# Reshaping a minibinder for a phage tail assembly chaperone

The surface that this binder covered was built mostly from strands, with an exposed backbone edge, a patch of aromatic and other nonpolar side chains, and arginines on the neighbouring loops. It belonged to our target, a phage tail assembly chaperone from an unclassified Alcaligenes.

Here was the target's sequence: MRHDNLIYVLLKKYPAAVHGQDFWVGHPINRTTGEQSGAPFIMDWRLENTSMPTSEDIADLWQQYGEEALAYEFSTNARAQRDALLLELDSIVNNPLRFTSFEAVEQSSLAEYRQALLDVPQQAGFPNAIDWPKKPECIARA

And here was the starting binder, 65 residues long: LSEHIRQPILNSEVMTKIFEKVADFFEENPQEDGFDVDGMVTASSELPEIRAAVAEGKRRVAAAQ

Predicted starting complex, target first:
């Protein structure tokens, strides 16, 4: 379970709770890699008239909402990756001097690549199995 | 780039409970290195208070031996 997965499943059961006001989550981290090194847990719980979820309660929430929480995480990560690729591409195609230096077939490939990136969230396998569009070779020449 | 190592501190009572819970975790897990808490500043694992709580948990283990 990732840090954000715990927040997600807690908010599914407690939709009125505000993360950062009613509860806080923490996790151990490897300071060298920046990677989460162990399971997340609730640091403080202040939601009125509601007992802090136990470890058993969290395990039950994970069993109920865990697949949905993972899909949300994968979707968020995939959209961030697509947006980074679009940003790179748009630095090229939104510059008239760079864009007009490409042949007409290359310009068409860039346009198709851009549309395929925009369409990633509509793929049948999204977000669990993504067919990433192949970057046109002419981008390396730019 | 970012100057926001420690912004904002929302509630001193909450922060005290969070830091004690970090120390408790590291008392039980002295092999771990760092800790990150969401809803604090970016890179909270580098906050002096988080580093002090980590060190306190590890100190408790050493004192118990």
């Amino acid at each position: 379970m990732r840090h954000d997965n715990l927040i997600y499943v807690l908010l599914k059961k407690y939709p009125a709770a505000v993360h950062g006001q009613d509860f806080w989550v923490g996790h151990p981290i490897n300071r060298t890699t920046g990677e989460q090194s162990g399971a997340p847990f609730i640091m403080d719980w202040r939601l009125e008239n509601t007992s802090m979820p136990t470890s058993e309660d969290i395990a039950d929430l994970w069993q109920q909402y865990g697949e949905e929480a993972l899909a949300y995480e994968f979707s968020t990560n995939a959209r961030a990756q697509r947006d980074a690729l679009l940003l790179e591409l748009d630095s090229i195609v939104n510059n008239p001097l760079r864009f007009t230096s490409f042949e007409a077939v290359e310009q068409s490939s860039l346009a198709e690549y851009r549309q395929a990136l925009l369409d990633v969230p509509q793929q049948a396998g999204f977000p669990n199995a993504i067919d990433w569009p192949k970057k046109p070779e002419c981008i390396a020449r730019a | 780039l970012s100057e926001h190592i420690r912004q904002p501190i929302l509630n001193s009572e909450v922060m005290t409970k969070i830091f004690e819970k970090v120390a408790d975790f590291f008392e039980e897990n002295p092999q771990e290195d760092g800790f990150d808490v969401d809803g604090m500043v970016t890179a909270s694992s580098e906050l002096p208070e988080i580093r002090a709580a980590v060190a306190e948990g590890k100190r408790r283990v050493a004192a118990a031996q």

Every structure and every verdict on binding was computed, with no experiment behind it. In each round, a script made one or more swaps in the best design so far.

## Round 1: p.Phe35Lys

We began on the binder's first strand, where Phe35 lay against the target's Gly26, His27, Pro28, Phe41 and Met43. With lysine there, binding was expected to fall far below that of the starting design.

No reliable bound arrangement emerged, probably because a charged, flexible chain could not replace a ring in such nonpolar surroundings. The swap was dropped.

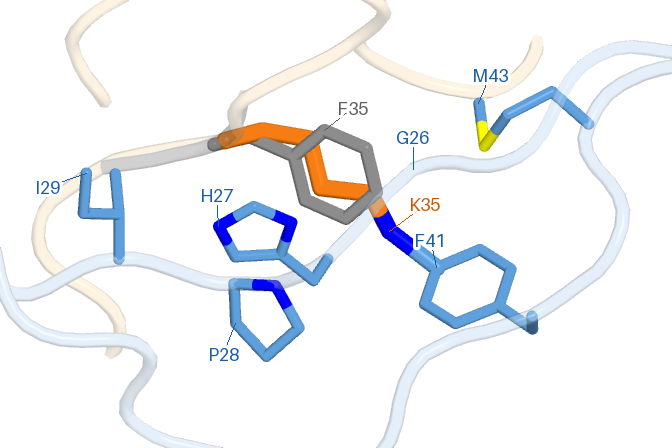
The p.Phe35Lys swap is shown near target Pro28, Phe41 and Met43, with the old side chain gray, the new one orange and target residues blue. In every panel, a dashed line is a polar contact in that particular model; the text goes by what most predictions agree on, which may be fewer bonds.

## Round 2: p.Lys21Val + p.Phe25Trp + p.Phe35Asn

Two residues on the binder's second helix changed along with Phe35. Lys21 had touched target Phe41 and Met43 and hydrogen-bonded to the Ile42 backbone, while Phe25 had covered target Pro28 and Phe41. Here the swaps sharply lowered predicted binding and were discarded.

The binder could not be placed with confidence. Losing the Phe35 ring may have been enough, so we learned little about the helix swaps.

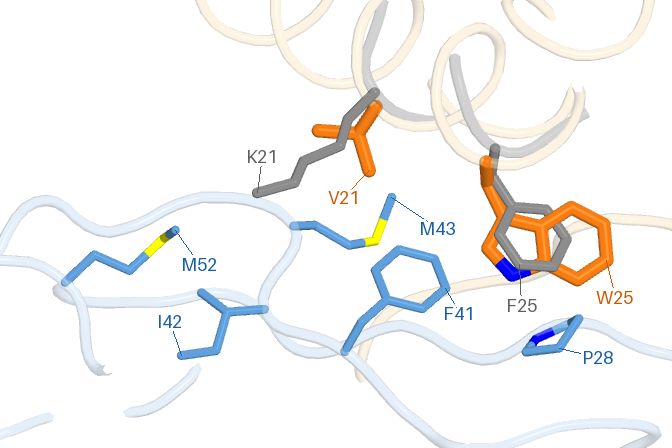
The p.Lys21Val + p.Phe25Trp swaps appear beside target Pro28, Phe41, Ile42 and Met43.

## Round 3: p.Glu13Tyr + p.Phe35Asp + p.Ser45Leu

This time Phe35 changed together with the binder's Glu13, which had formed a salt bridge with target Arg46, and Ser45, which had grazed target Ile29 and Arg31. In silico, affinity dropped steeply, and the starting design stayed.

Again there was no trustworthy complex. A carboxylate in the ring's nonpolar seat was the likeliest cause, though the other swaps could have contributed.

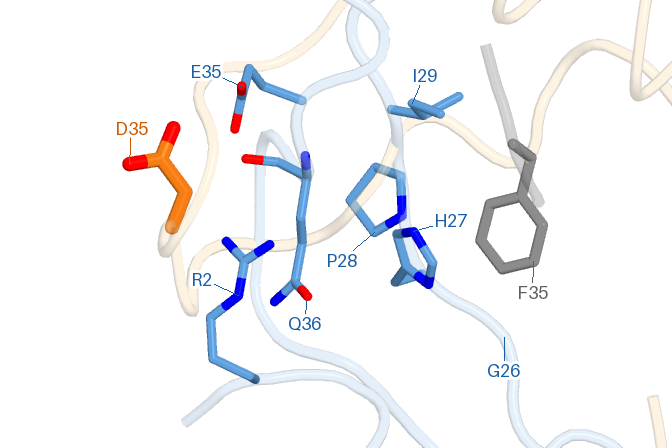
The variant carrying p.Phe35Asp is laid onto the earlier pose, near target Gly26, His27 and Pro28.

## Round 4: p.Leu10Glu + p.Val14Thr + p.Glu20Asp

Leu10, on the binder's first helix, had only brushed target Gly20 and Trp24. On the second helix, Val14 had rested against target Trp24 and Arg46, while Glu20 had no lasting partner. With these swaps, binding was expected to increase, and this became the best design so far.

Glu10 formed a salt bridge with target Arg46, and Thr14 hydrogen-bonded to that arginine while staying against Trp24. Threonine plausibly suited this mixed surface, being shaped like valine but carrying a hydroxyl, although no swap was tested alone.

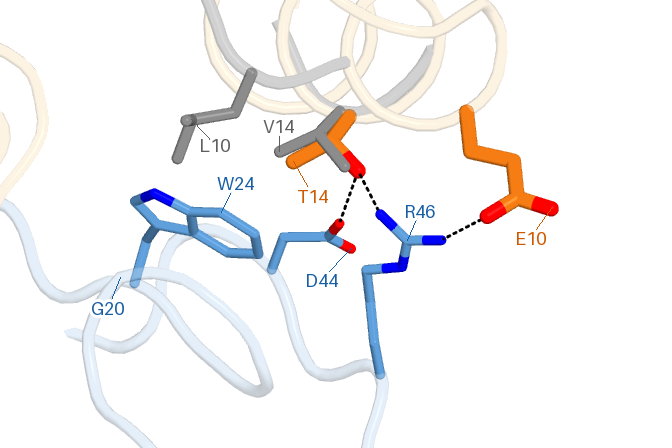
The p.Leu10Glu + p.Val14Thr swaps are shown with target Gly20, Trp24, Asp44 and Arg46.

## Round 5: p.Glu10Asp

Next, the binder glutamate that had just paired with target Arg46 was shortened by one carbon. Here the swap raised predicted binding and was carried forward.

Asp10 had no persistent contact with the target, so its own contacts did not explain the gain. Elsewhere, binder Met15 met target Trp24, binder Ile18 reached target Asp44, and binder Asp33 formed a salt bridge with target Arg31. Perhaps the whole binder had settled a little differently.

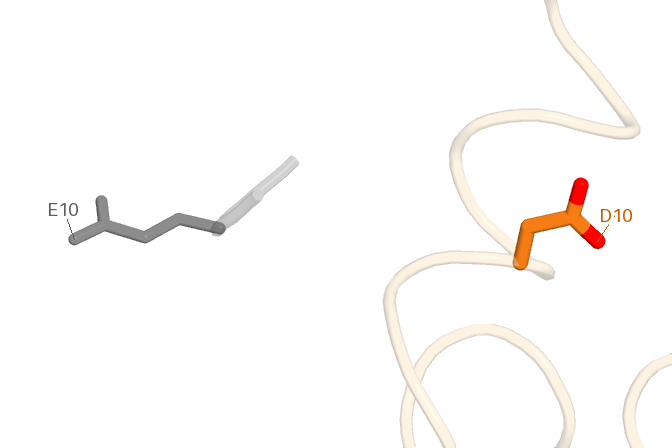
The p.Glu10Asp swap is shown with the old binder laid onto the new pose and no target residue close enough to draw.

## Round 6: p.Lys21Arg + p.Gly34Leu + p.Asp38Lys

Binder Lys21 had touched target Ile42 and Met43, and Gly34 had paired with the target backbone at Ile29. Asp38, in a binder loop, had hydrogen-bonded to target His3, His19 and Val25. In silico, the combination lowered affinity, so it was set aside.

Arg21 and Leu34 preserved their predecessors' hydrogen bonds, but Lys38 merely leaned on target His19 and Gly20. That suggested the loop had lost its grip, including its backbone pairing.

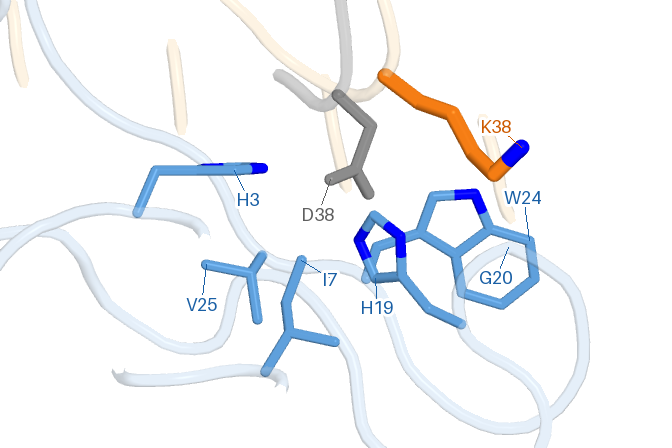
The p.Asp38Lys swap appears among target His3, His19, Gly20 and Val25.

## Round 7: p.Ser2Lys + p.His4Asp + p.Ala43Ser

The binder's Ser2 and His4 had no regular target partners, while Ala43, on its second strand, had touched target Arg31. Binding was expected to stay level with the best design so far, which was retained.

Ser43 added a hydrogen bond to target Arg31, but that arginine lost its salt bridge with binder Asp33 and its contact with binder Val41. Gains and losses may have cancelled.

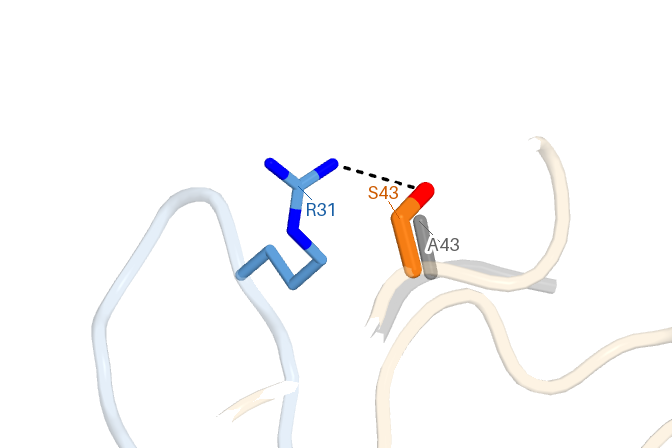
The p.Ala43Ser swap is shown beside target Arg31.

## Round 8: p.Ile18Phe

Ile18, on the binder's second helix, had nestled against target Trp24, Met43 and Asp44. Here phenylalanine lowered modelled binding and was not kept.

The ring reached the same residues, but binder Met15 lost contact with target Trp24. The site apparently cared about shape as well as greasiness, and the larger ring may have displaced its neighbour.

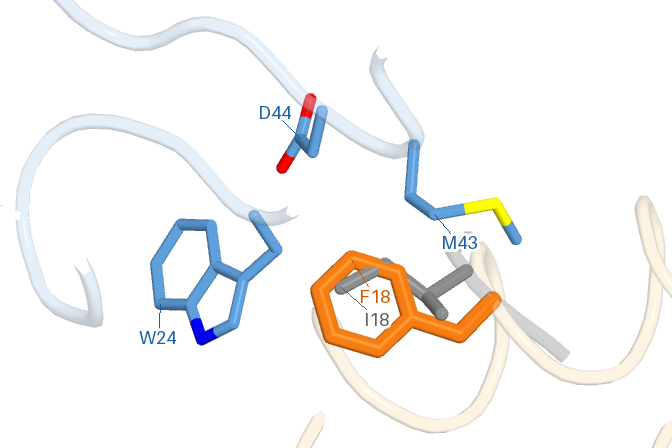
The p.Ile18Phe swap appears with target Trp24, Met43 and Asp44.

## Round 9: p.Thr42Glu

Thr42, on the binder's second strand, had made only glancing contact with target Arg31. In silico, glutamate reduced affinity, so threonine stayed.

You might have pictured a new salt bridge, but Glu42 found no stable partner, and the bridge from binder Asp33 to target Arg31 disappeared. Threonine generally favors strands more than glutamate does, so the cost may have been indirect.

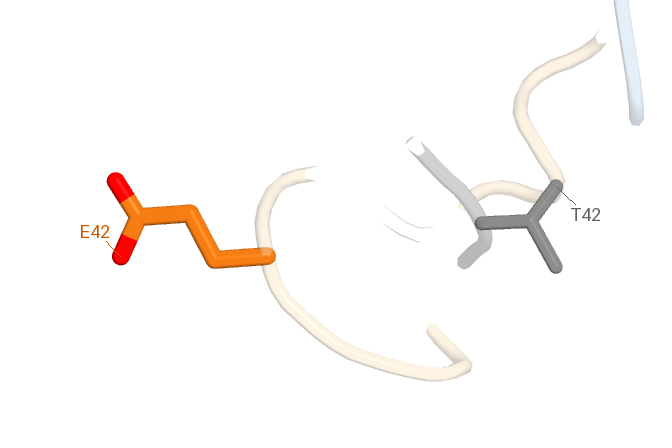
The p.Thr42Glu swap is shown with the old binder laid onto the new pose and no target residue within drawing range.

## Round 10: p.Ile18Leu + p.Val22Leu + p.Asp33Glu

Binder Ile18 had sat against target Trp24, Met43 and Asp44, and Val22 had skimmed that methionine. Binder Asp33 had held target Arg31 by a salt bridge and a hydrogen bond to its backbone. Binding was expected to decrease, and the variant was dropped.

Leu18 and Leu22 kept the same partners, while Glu33 still touched the arginine but lost both polar links. Its extra length may have spoiled the geometry, though the leucines could have shared the blame.

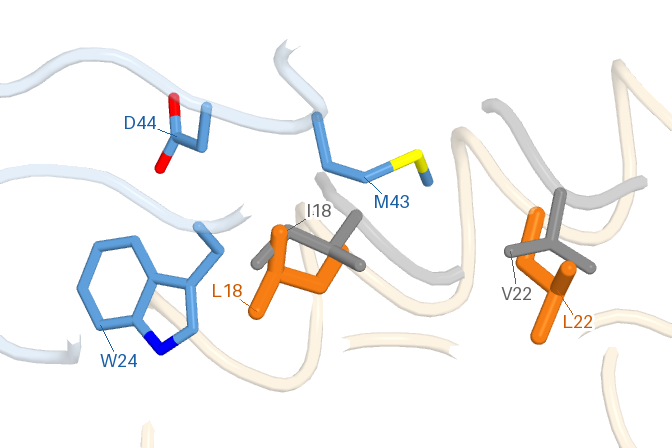
The p.Ile18Leu + p.Val22Leu swaps are shown with target Trp24, Met43 and Asp44.

## Round 11: p.Asp33Ser + p.Asp36Tyr + p.Gln65Arg

Binder Asp33, the partner of target Arg31, changed again. So did Asp36, which had paired backbones with target His27 and touched Ile29, and the binder's terminal Gln65, which had no firm contact. Here predicted binding held steady, and the swaps were not adopted.

Ser33 hydrogen-bonded to the target backbone at Ile29 and Arg31. Tyr36 kept the strand pairing and reached target His3, while binder Asp38 lost its hydrogen bonds to target His3 and His19. It looked like an even trade.

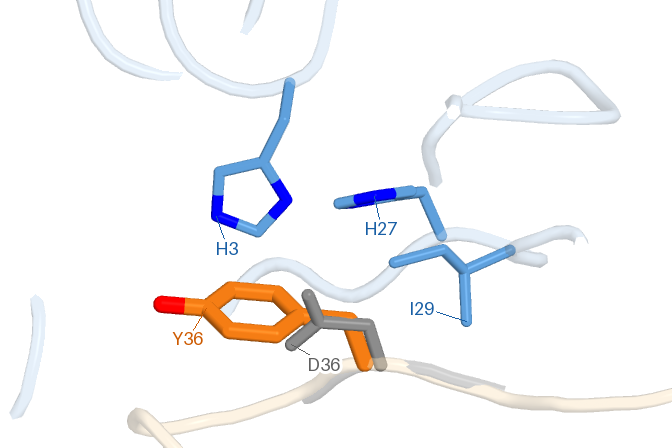
The p.Asp36Tyr swap appears beside target His3, His27 and Ile29.

## Round 12: p.Ile18Tyr + p.Phe25Ile + p.Ala43Tyr

Between them, binder Ile18 and Phe25 had covered the target's nonpolar Trp24, Pro28, Phe41 and Met43, while binder Ala43 had met target Arg31. In silico, affinity fell a long way, and the swaps were rejected.

Tyr18 kept only target Met43, Ile25 traded target Pro28 for Met43, and Tyr43 lay against target Ile29 and Arg31. Binder Thr14 lost its contacts too, suggesting that the second helix had shifted out of its seat.

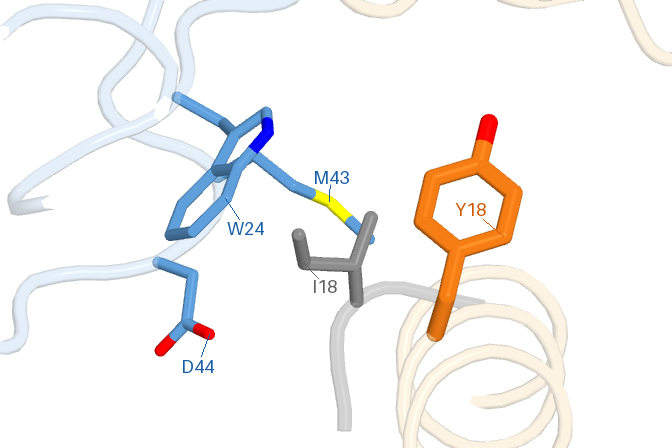
The p.Ile18Tyr swap is shown with target Trp24, Met43 and Asp44.

## Round 13: p.Ile18Phe + p.Asp33Pro + p.Asp38Glu

These binder positions spanned the interface: Ile18 at target Trp24, Met43 and Asp44, Asp33 at target Arg31, and Asp38 at target His3, His19 and Val25. Binding was expected to decrease greatly, leaving the best design so far in place.

No dependable pose remained to inspect. Phe18 had already been unfavorable alone, and rigid proline and longer glutamate may have disturbed the loops at both ends of the binder's first strand.

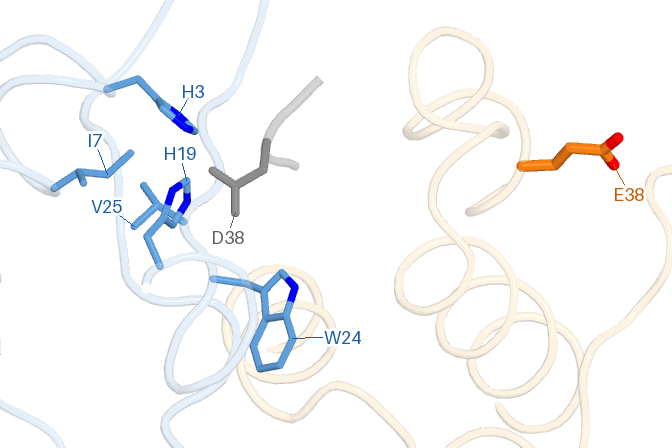
The variant carrying p.Asp38Glu is laid onto the earlier pose, near target His3, His19 and Val25.

## Round 14: p.Gly34Leu + p.Phe35Gln + p.Asp38Phe

Binder Gly34 and Asp38 had paired with the target backbone at Ile29 and Val25, with binder Phe35 on the nonpolar patch between them. Here the swaps cut predicted binding severely and were abandoned.

The binder found no convincing placement. As with the other polar replacements for Phe35, the missing ring was the leading suspect, though it was not the only change.

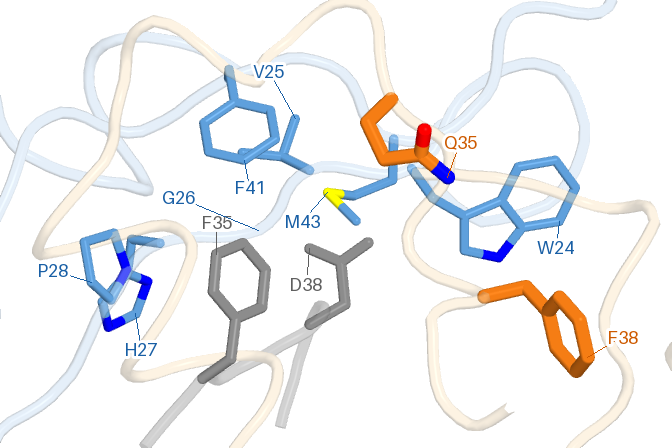
The variant carrying p.Phe35Gln + p.Asp38Phe is laid onto the earlier pose, near target Trp24, Val25, Pro28, Phe41 and Met43.

## Round 15: p.Thr14Asp + p.Ile18Phe + p.Ala43Gly

Binder Thr14 and Ile18 had shared target Trp24 and Asp44, with the threonine also bonding to Arg46, and binder Ala43 had touched target Arg31. In silico, affinity was much lower, and nothing was carried forward.

Asp14 gained a salt bridge with target Arg46, but left Trp24 and sat near the negative Asp44. Gly43 hardly reached target Arg31, and Phe18 kept the isoleucine's partners. Charge repulsion and lost packing probably added to the cost of Phe18.

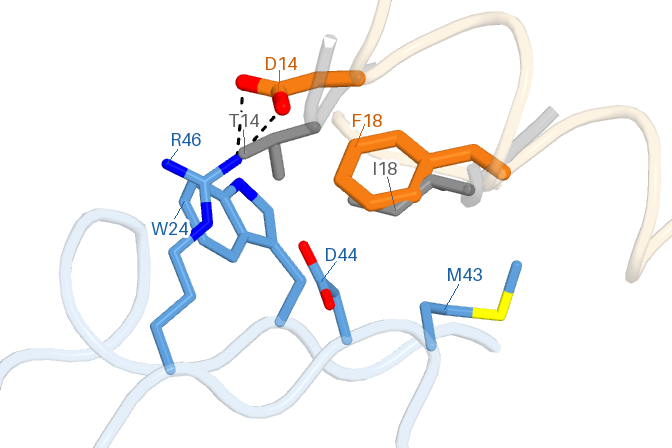
The p.Thr14Asp + p.Ile18Phe swaps appear with target Trp24, Met43, Asp44 and Arg46.

## Round 16: p.Pro8Leu

Pro8, in the binder's first helix, had made no sustained target contact. With leucine there, binding was expected to stay about level, and proline remained.

Leu8 did not engage the target either, which was presumably why the swap mattered little.

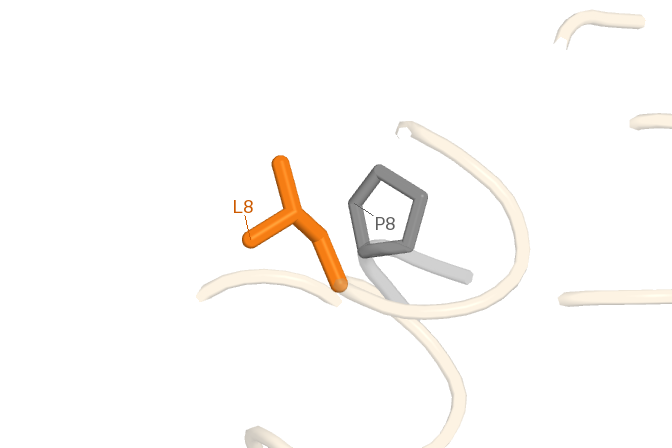
The p.Pro8Leu swap is shown with no target residue near enough to draw.

## Round 17: p.Thr14Arg + p.Asp20Glu + p.Asp36Tyr

Binder Thr14 had touched target Trp24, Asp44 and Arg46, binder Asp20 had no consistent partner, and binder Asp36 had lain along target His27 and Ile29. Here modelled binding was essentially unchanged, so the swaps were left behind.

Arg14 lost the hydrogen bond to target Arg46 but, unlike aspartate, stayed against Trp24, perhaps through its long hydrocarbon stem. Tyr36 again kept the backbone pairing, which may explain why it was tolerated.

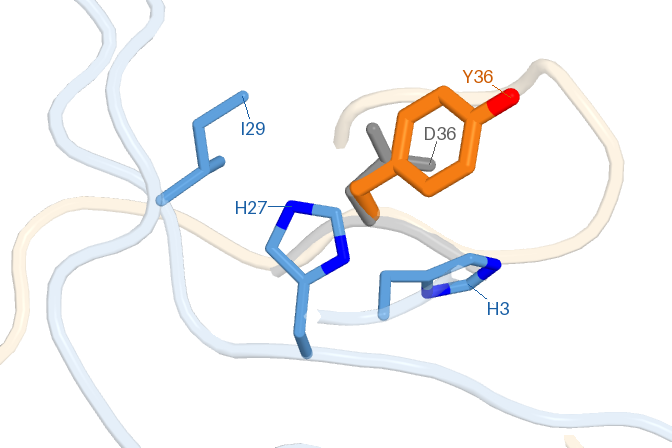
The p.Asp36Tyr swap is shown with target His3, His27 and Ile29.

## What the target wanted from a binder

The best design overall came from round 5 and carried p.Leu10Asp + p.Val14Thr + p.Glu20Asp. It was predicted to bind far better than the start, with a confidently modelled interface.

Its sequence was: LSEHIRQPIDNSETMTKIFDKVADFFEENPQEDGFDVDGMVTASSELPEIRAAVAEGKRRVAAAQ

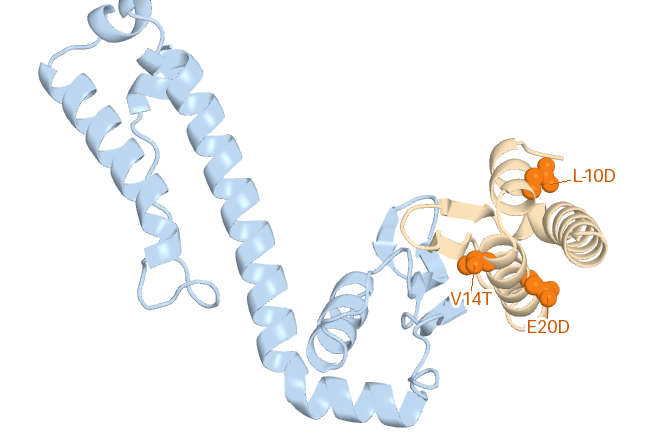
The final complex is shown with the target pale blue, the binder pale orange and the side chains that differ from the start as orange spheres.

So what did the predictions favor? First, they favored backbone pairing from binder positions 34, 36 and 38 to target Ile29, His27 and Val25. Beside that, they favored nonpolar cover for target Trp24, Pro28, Phe41 and Met43, supplied chiefly by the rings of binder Phe35 and Phe25 and the branched Ile18, with help from Met15 and Val37.

Around the edges, the favored design used short polar side chains: Thr14 between target Trp24 and Arg46, Asp33 at target Arg31, and Asp38 by target His3 and His19. Within combinations, the binder also tolerated arginine at 14, serine at 33 and tyrosine at 36.

Above all, the predictions argued against a polar or charged residue at binder position 35. They also disfavored an aromatic ring at 18 and glutamate at 42, and preferred aspartate to glutamate at 10. Less certainly, since these swaps came only in groups, they warned against aspartate at 14 and against replacing Asp38.